# Tuning an antibody against a HicA toxin

The target is a bacterial HicA family toxin from a type II toxin-antitoxin system. The site spans a helix, neighbouring strands and loops.

Target sequence: MKSYSSREVIKALQADGWYQVNVVGSHHQFKHPTKKGRVTVKHPDKDIPRKTLDSIERQSGLRFR

Starting antibody Fv: VH: EVQLVESGGGVVQPGGSLRLSCAASGFTDKFYRMSWIRQAPGKGLEWVSGINIFNGNTYYRDSVKGRFTISRDNSRKTLYLQMNSLRAEDTAVYYCARMDYGILVPGGFDYWGQGTTVTVSS VL: DIVMTQTPLSLPVTPGEPASISCRSNQDLSADGYNIFLEWYLQKPGQSPRLLIYKASNLYSGVPDRFSGSGAGTDFTLRISRVEAEDVGVYYCMQSFQQPRTFGQGTKVDIK

A model of the two together, with the target as the first chain:
């Protein structure tokens, strides 16, 4: 199973049109011009746990395989 | 060393087709967009189409929707633009360009090819 | 589509003097105030465009520090503190907030 860093996840989000709107502590929040809701990513994080990545997938609609 | 090299330009009659290619090398990840950007003779820059390399989602300016198709090969090293039903106003130099994304390096076309010329004339 | 308007369209310059180019969008490019989705490019004669400024004010790697960018919302400015002969070419602003990406008309900078 491939792991992803927060840097990779944030780049993938931004390439899909998500943009940062807030940072609280180490938690970066993203919105999308046409998608509802927010996505939160802890950064830096070299190896995001699978359950966290699953939550990001649900929030964003992206798939990290 | 990132390099982008376009090919496939030429002279074609209205209604004809061309397929442009962009060979990309030196990339270290897949979290970026590629785009085709054109410049008609004596005119400014015009974004034509883009593709998210990570997920394959495609985007087009309205004037080329249904006529142009952007795609990539399985290796993500070659970008294509299939241009059908070409018109005189599609005459331009066509560039491929990369838009990389990251917290410290936000969007912007940071690498461009040298361009390939498409001429649509009768 | 977001419309980007540059002024002036032609800018004759004298080397050693400052220069500035204005770019205006018909839509706020600052979103929630954290990101500014505005870039500047230079296309020198016979060359491909190259990135100068990203996020309205950040200097791209290898670009001389005589270039600077400012602005937020809908109004943006590119400044050259002291123009050099090598700065001749066409300058473009571009919005990167939404699809389609759109450029200004270009500002041709020439030596007087």
């Amino acid at each position: 199973m491939k792991s992803y860093s927060s840097r990779e996840v944030i780049k993938a989000l931004q390439a899909d049109g998500w943009y940062q709107v807030n940072v609280v502590g180490s938690h970066h929040q993203f919105k999308h011009p046409t998608k509802k809701g927010r996505v939160t990513v802890k950064h830096p994080d070299k190896d995001i746990p699978r359950k966290t990545l699953d939550s990001i997938e649900r929030q964003s609609g992206l798939r990290f395989r | 060393e990132v390099q982008l090299v376009e090919s496939g330009g030429g002279v074609v009659q209205p209604g004809g087709s061309l397929r442009l290619s962009c060979a990309a090398s030196g990339f270290t990840d897949k979290f970026y967009r590629m785009s085709w950007i054109r410049q008609a003779p004596g005119k400014g820059l015009e974004w034509v189409s883009g593709i998210n390399i990570f997920n394959g989602n495609t985007y087009y300016r309205d004037s080329v929707k249904g006529r142009f198709t952007i795609s990539r090969d399985n290796s993500r090293k070659t970008l294509y633009l299939q241009m059908n039903s070409l018109r005189a106003e599609d005459t331009a130099v066509y560039y491929c360009a990369r838009m990389d994304y990251g917290i410290l390096v936000p969007g912007g076309f940071d690498y461009w090819g040298q361009g390939t010329t498409v001429t649509v004339s009768s | 589509d977001i419309v980007m308007t540059q002024t002036p369209l032609s800018l004759p310059v004298t080397p050693g003097e400052p220069a500035s180019i204005s770019c205006r969008s018909n839509q706020d490019l600052s979103a929630d105030g954290y990101n500014i989705f505005l870039e500047w490019y230079l296309q020198k004669p016979g060359q491909s465009p190259r990135l100068l400024i990203y996020k309205a004010s950040n200097l791209y790697s290898g670009v001389p520090d005589r270039f600077s960018g400012s602005g937020a919302g809908t109004d943006f400015t590119l400044r050259i503190s002291r123009v050099e002969a090598e700065d001749v070419g066409v300058y473009y602003c571009m919005q990167s907030f939404q699809q389609p990406r759109t450029f200004g008309q270009g500002t041709k900078v020439d030596i007087k």

Every structure and binding effect here comes from computer prediction, not experiment. Antibody residues are marked HC (heavy chain) or LC (light chain) and numbered sequentially along each chain; unmarked residues are the target's. Each step alters the parent sequence, the best design so far.

## Step 1

HC D100 forms a salt bridge with K11. Is D to G at position 100 likely to strengthen binding?

Result: No, it probably weakens it. No reliable pose emerges, plausibly because glycine cannot pair with the lysine's charge.

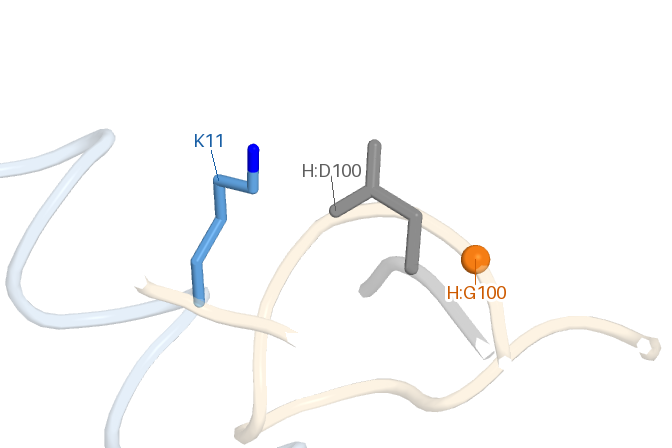
HC D to G at position 100 near K11, overlaid on the parent pose, with old side chain gray, new orange and target blue. Only one of the repeated predictions is pictured each time, with dashes for its possible hydrogen bonds; a bond that most other predictions lack is treated as absent in the text.

## Step 2

HC F54 rests against A12 and F64. Does F to Y at position 54 damage the interface?

Result: Yes, binding likely suffers. The docking becomes uncertain; this nonpolar patch may have no place for a hydroxyl.

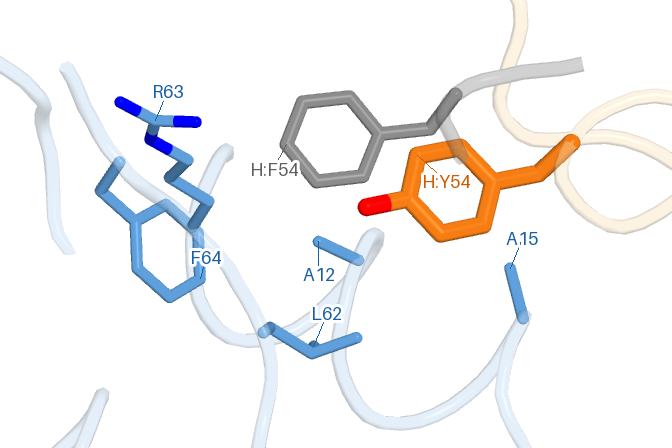
HC F to Y at position 54, near A12 and F64.

## Step 3

HC F54 touches A12 and F64, and HC Y101 touches Q14 and A15. Is combining F to Y at position 54 with Y to E at position 101 harmful or helpful?

Result: Harmful, the prediction suggests, with no dependable pose. The first swap is already unfavorable alone, so the glutamate's effect is unknown.

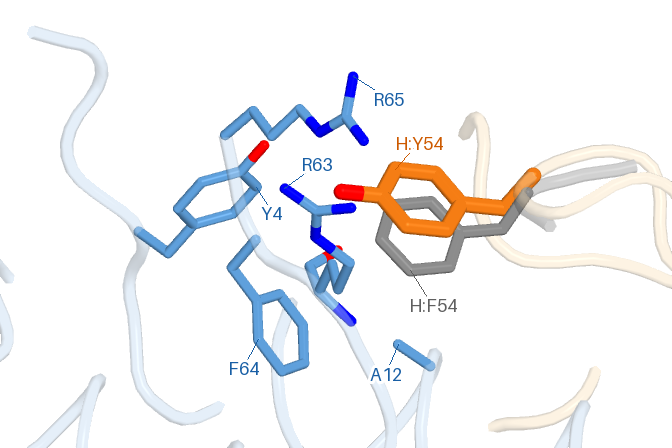
HC F to Y at position 54, overlaid near Y4, A12 and F64.

## Step 4

LC F37 lies against Y19. Is a colleague right that F to Y at position 37 weakens binding?

Result: Yes, according to the prediction. The pose becomes unreliable, perhaps because the added hydroxyl crowds the contact.

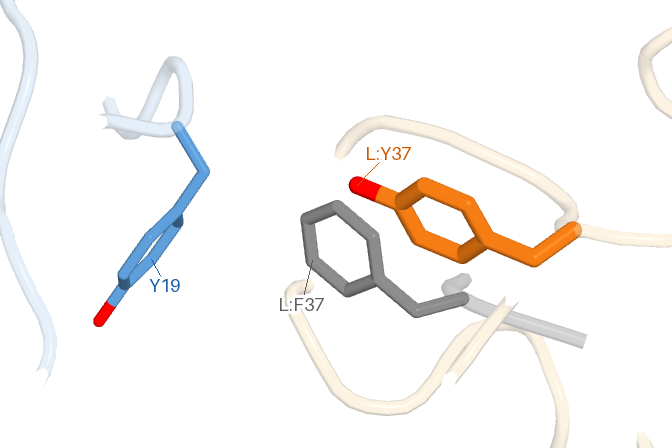
LC F to Y at position 37, beside Y19.

## Step 5

HC R33 hydrogen-bonds to the A15 backbone, while LC Y34 covers Q20, V21 and N22. Are R to N at HC position 33 and Y to S at LC position 34 likely to strengthen binding together?

Result: No, they are probably neutral, and neither is kept. HC N33 preserves the bond and also nestles against A15, while LC S34 has no lasting contact. The tyrosine may be dispensable, or the effects may cancel.

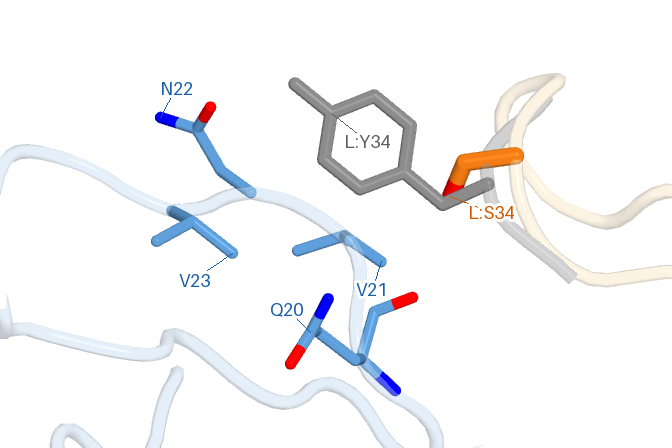
LC Y to S at position 34, near Q20 through V23.

## Step 6

HC F31 contacts Y4, E8, K11 and A12. LC D32 touches V21 and pairs with K31. Do F to I at HC position 31 and D to L at LC position 32 damage the interface?

Result: Yes, binding likely suffers, and no clear pose appears. A broad ring and a charge vanish together, so either could be responsible.

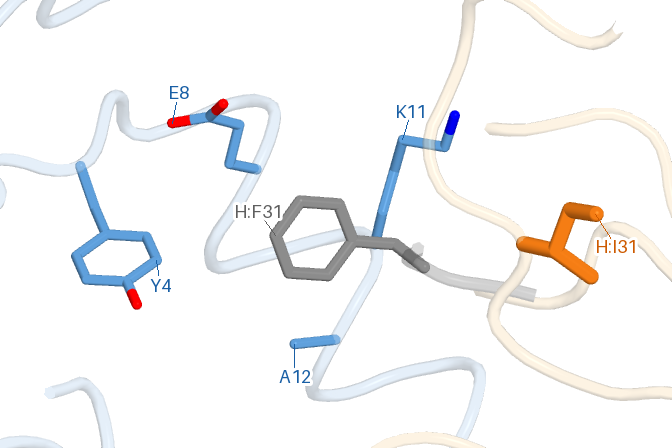
HC F to I at position 31, overlaid near Y4, E8, K11 and A12.

## Step 7

HC F54 sits on A12 and F64. Is F to E at position 54 harmful or helpful?

Result: Harmful, by prediction. The antibody finds no convincing placement, presumably because a carboxylate suits these nonpolar neighbours poorly.

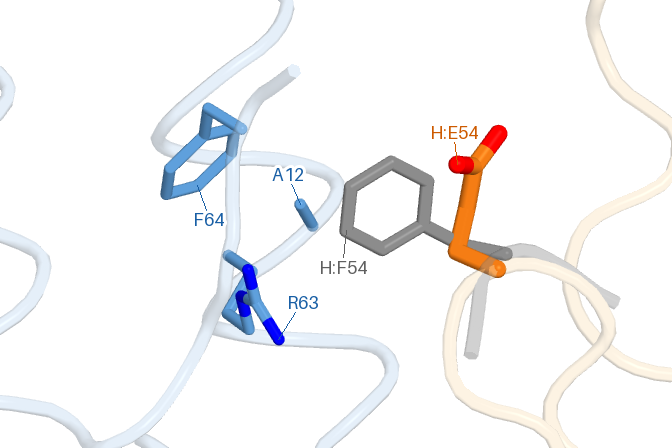
HC F to E at position 54, overlaid near A12, R63 and F64.

## Step 8

HC F31 spans Y4, E8, K11 and A12. Does F to H at position 31 bind more poorly than the parent sequence, as a colleague thinks?

Result: Yes, the prediction agrees, yielding no trustworthy pose. A smaller, more polar ring may cover this surface less well.

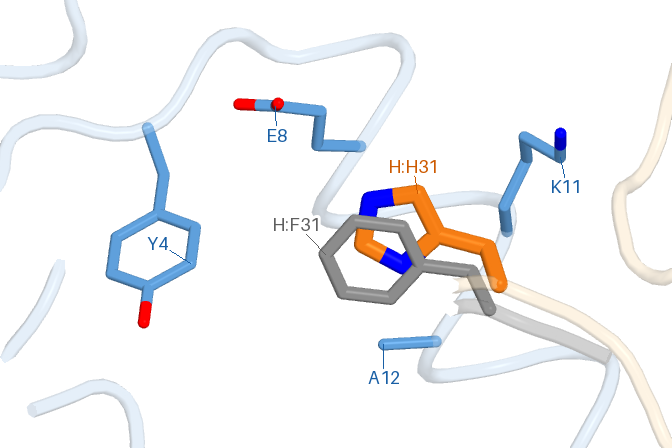
HC F to H at position 31, overlaid near Y4, E8, K11 and A12.

## Step 9

HC R33 bonds to the A15 backbone. Is R to K at position 33 likely to strengthen binding?

Result: No, it probably weakens it, leaving the pose uncertain. Positive charge evidently is not enough, though the contacts do not explain why.

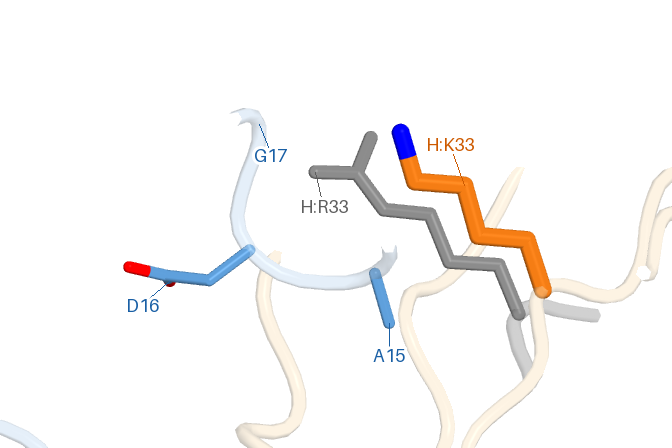
HC R to K at position 33, near A15 and D16.

## Step 10

HC F54 meets A12 and F64, and HC Y101 meets Q14 and A15. Do F to M at position 54 and Y to F at position 101 damage the interface?

Result: Yes, binding likely suffers, with no settled pose. Methionine may be a poor substitute for a flat ring, but this step cannot separate the swaps.

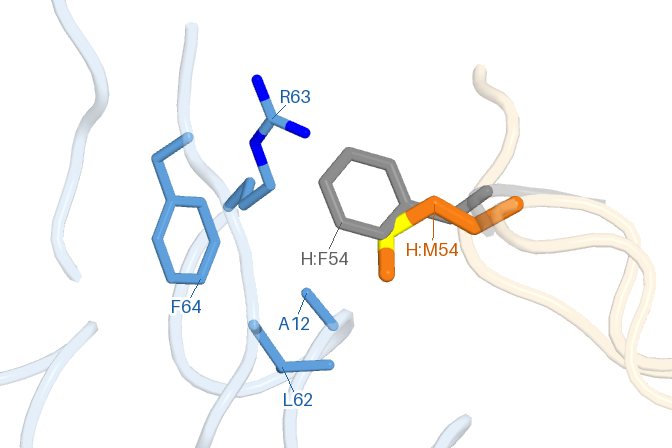
HC F to M at position 54, near A12 and F64.

## Step 11

HC N52 touches A15 and hydrogen-bonds to its backbone. Is N to S at position 52 harmful or helpful?

Result: Harmful, as modelled. The docking is doubtful, possibly because serine is too short to reach A15. The parent sequence remains the starting design.

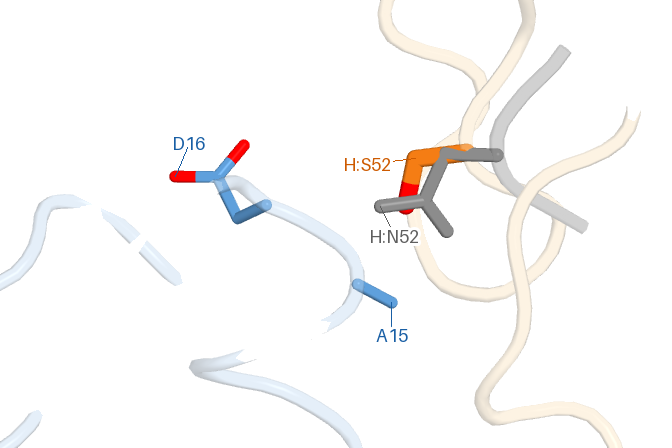
HC N to S at position 52, near A15 and D16.

## Step 12

HC Y101 leans on Q14 and A15. Is a colleague right that Y to F at position 101 alone weakens binding?

Result: No, it is predicted to bind more strongly, and the swap is kept. The ring retains both contacts, so shedding the hydroxyl may make it easier to bury. This also implicates methionine in step 10.

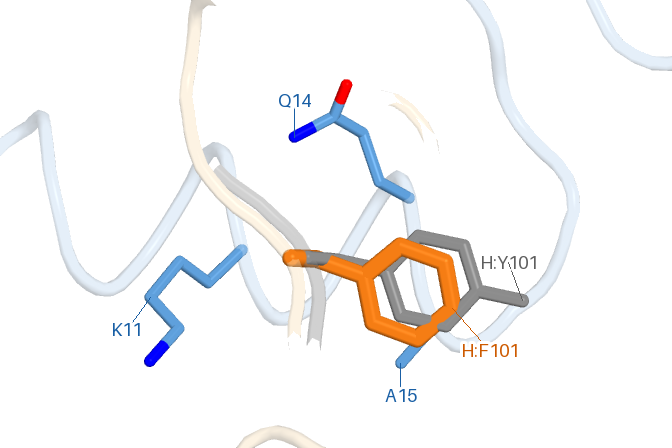
HC Y to F at position 101, near K11, Q14 and A15.

## Step 13

HC R33 bonds to the A15 backbone, and the HC G102 backbone bonds to Q14. Are R to V at position 33 and G to E at position 102 likely to strengthen binding?

Result: Yes, likely, and both join the parent sequence. HC V33 rests on A15, while HC E102 lies along K11 and forms salt bridges with R7 and K11. HC F54 gains Y4, and the HC F101 backbone bonds to Q14. Nonpolar packing and charge pairing could each contribute; neither swap is tested alone.

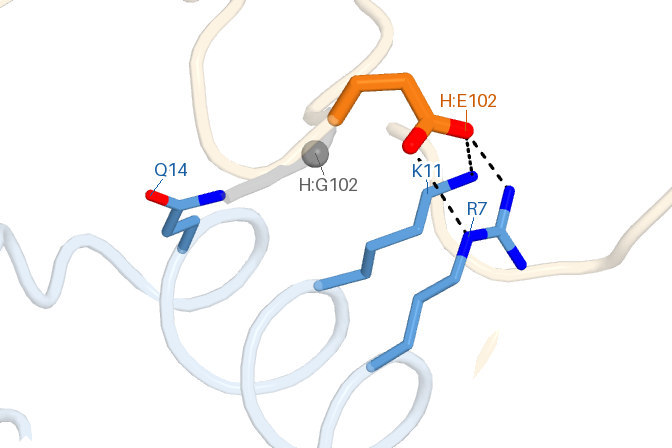
HC G to E at position 102, near R7, K11 and Q14.

## Step 14

HC L104 makes no persistent target contact. Does L to G at position 104 damage the interface?

Result: No, it likely benefits binding greatly, and it is carried forward. The backbones of HC G104 and HC V105 now hydrogen-bond to Q14, HC D29 pairs with R7, and HC N52 touches A15. HC F101 loses its Q14 bond and HC E102 both salt bridges. Glycine's flexibility probably lets this loop, CDR-H3, settle around Q14.

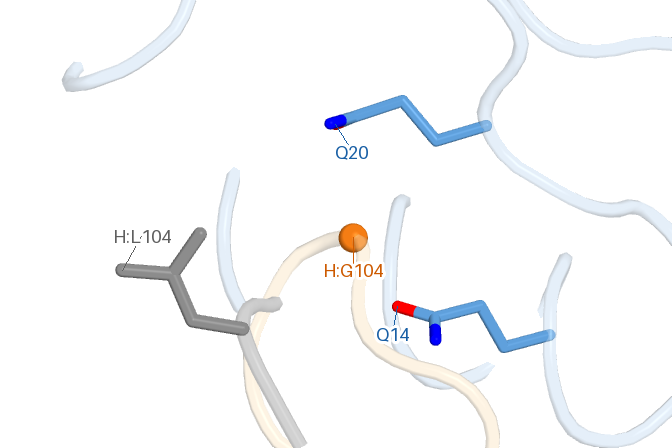
HC L to G at position 104, near Q14 and Q20, with the earlier antibody overlaid on the new pose.

## Step 15

HC F109 has no stable contact with the target. Is F to M at position 109 harmful or helpful?

Result: Very harmful, the prediction indicates, so it is dropped. Methionine makes no steady contact either, yet the HC V105 bond to Q14 and the HC D29 bridge to R7 disappear. The HC F101 bond and HC E102 bridges return. This partial reversal of step 14 suggests the ring supports the loop's shape.

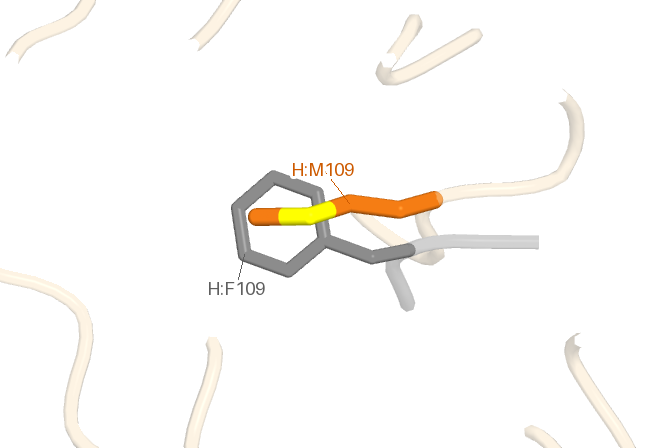
HC F to M at position 109, with no target residue close enough to draw.

## Step 16

LC D32 touches V21 and K31, forming a salt bridge with the latter. Does D to R at position 32 bind more poorly, as a colleague suspects?

Result: No, predicted binding is comparable, and the parent sequence stays. LC R32 lies against Y19 and P33 instead, which may offset the lost bridge.

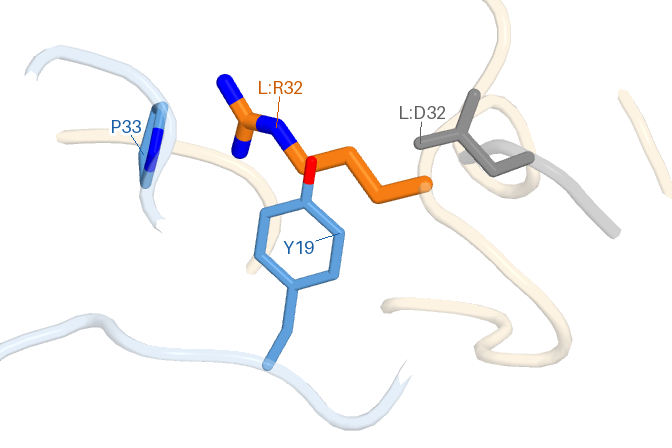
LC D to R at position 32, near Y19 and P33, with the earlier antibody overlaid on the new pose.

## What the target wants

The best design comes from step 14 and is predicted to bind far better than the start. Its swaps are all on HC: R to V at position 33, Y to F at 101, G to E at 102 and L to G at 104.

Final sequence: VH: EVQLVESGGGVVQPGGSLRLSCAASGFTDKFYVMSWIRQAPGKGLEWVSGINIFNGNTYYRDSVKGRFTISRDNSRKTLYLQMNSLRAEDTAVYYCARMDFEIGVPGGFDYWGQGTTVTVSS VL: DIVMTQTPLSLPVTPGEPASISCRSNQDLSADGYNIFLEWYLQKPGQSPRLLIYKASNLYSGVPDRFSGSGAGTDFTLRISRVEAEDVGVYYCMQSFQQPRTFGQGTKVDIK

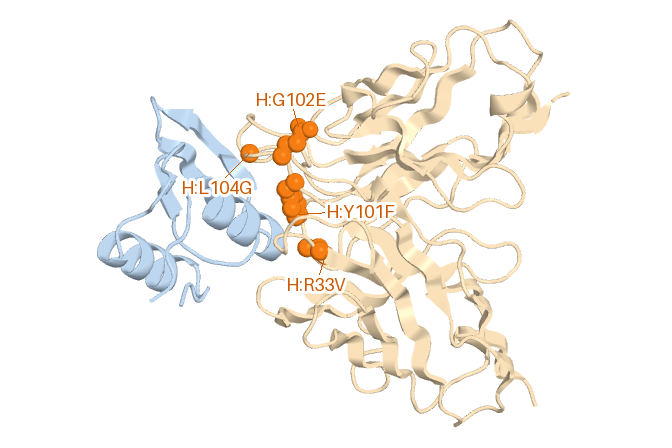
The final complex, with target pale blue, antibody pale orange and changed side chains as orange spheres.

On the helix, the predictions favor acids facing R7 and K11 (HC D29 and HC D100), with phenylalanine at HC 31 and 54 around A12 and at HC 101 over Q14 and A15. HC V33 and HC N52 also cover A15, and HC I103 meets R7, I10 and H43. Q14 takes backbone hydrogen bonds from CDR-H3, apparently helped by glycine at HC 104 and a supporting phenylalanine at HC 109.

On the strands, LC F37 and LC F97 supply rings against Y19, while LC 32 tolerates either aspartate or arginine.

The predictions argue against adding hydroxyls at HC 54 or LC 37, replacing the rings at HC 31, 54 or 109, removing the acid at HC 100, shortening HC N52, or placing lysine at HC 33.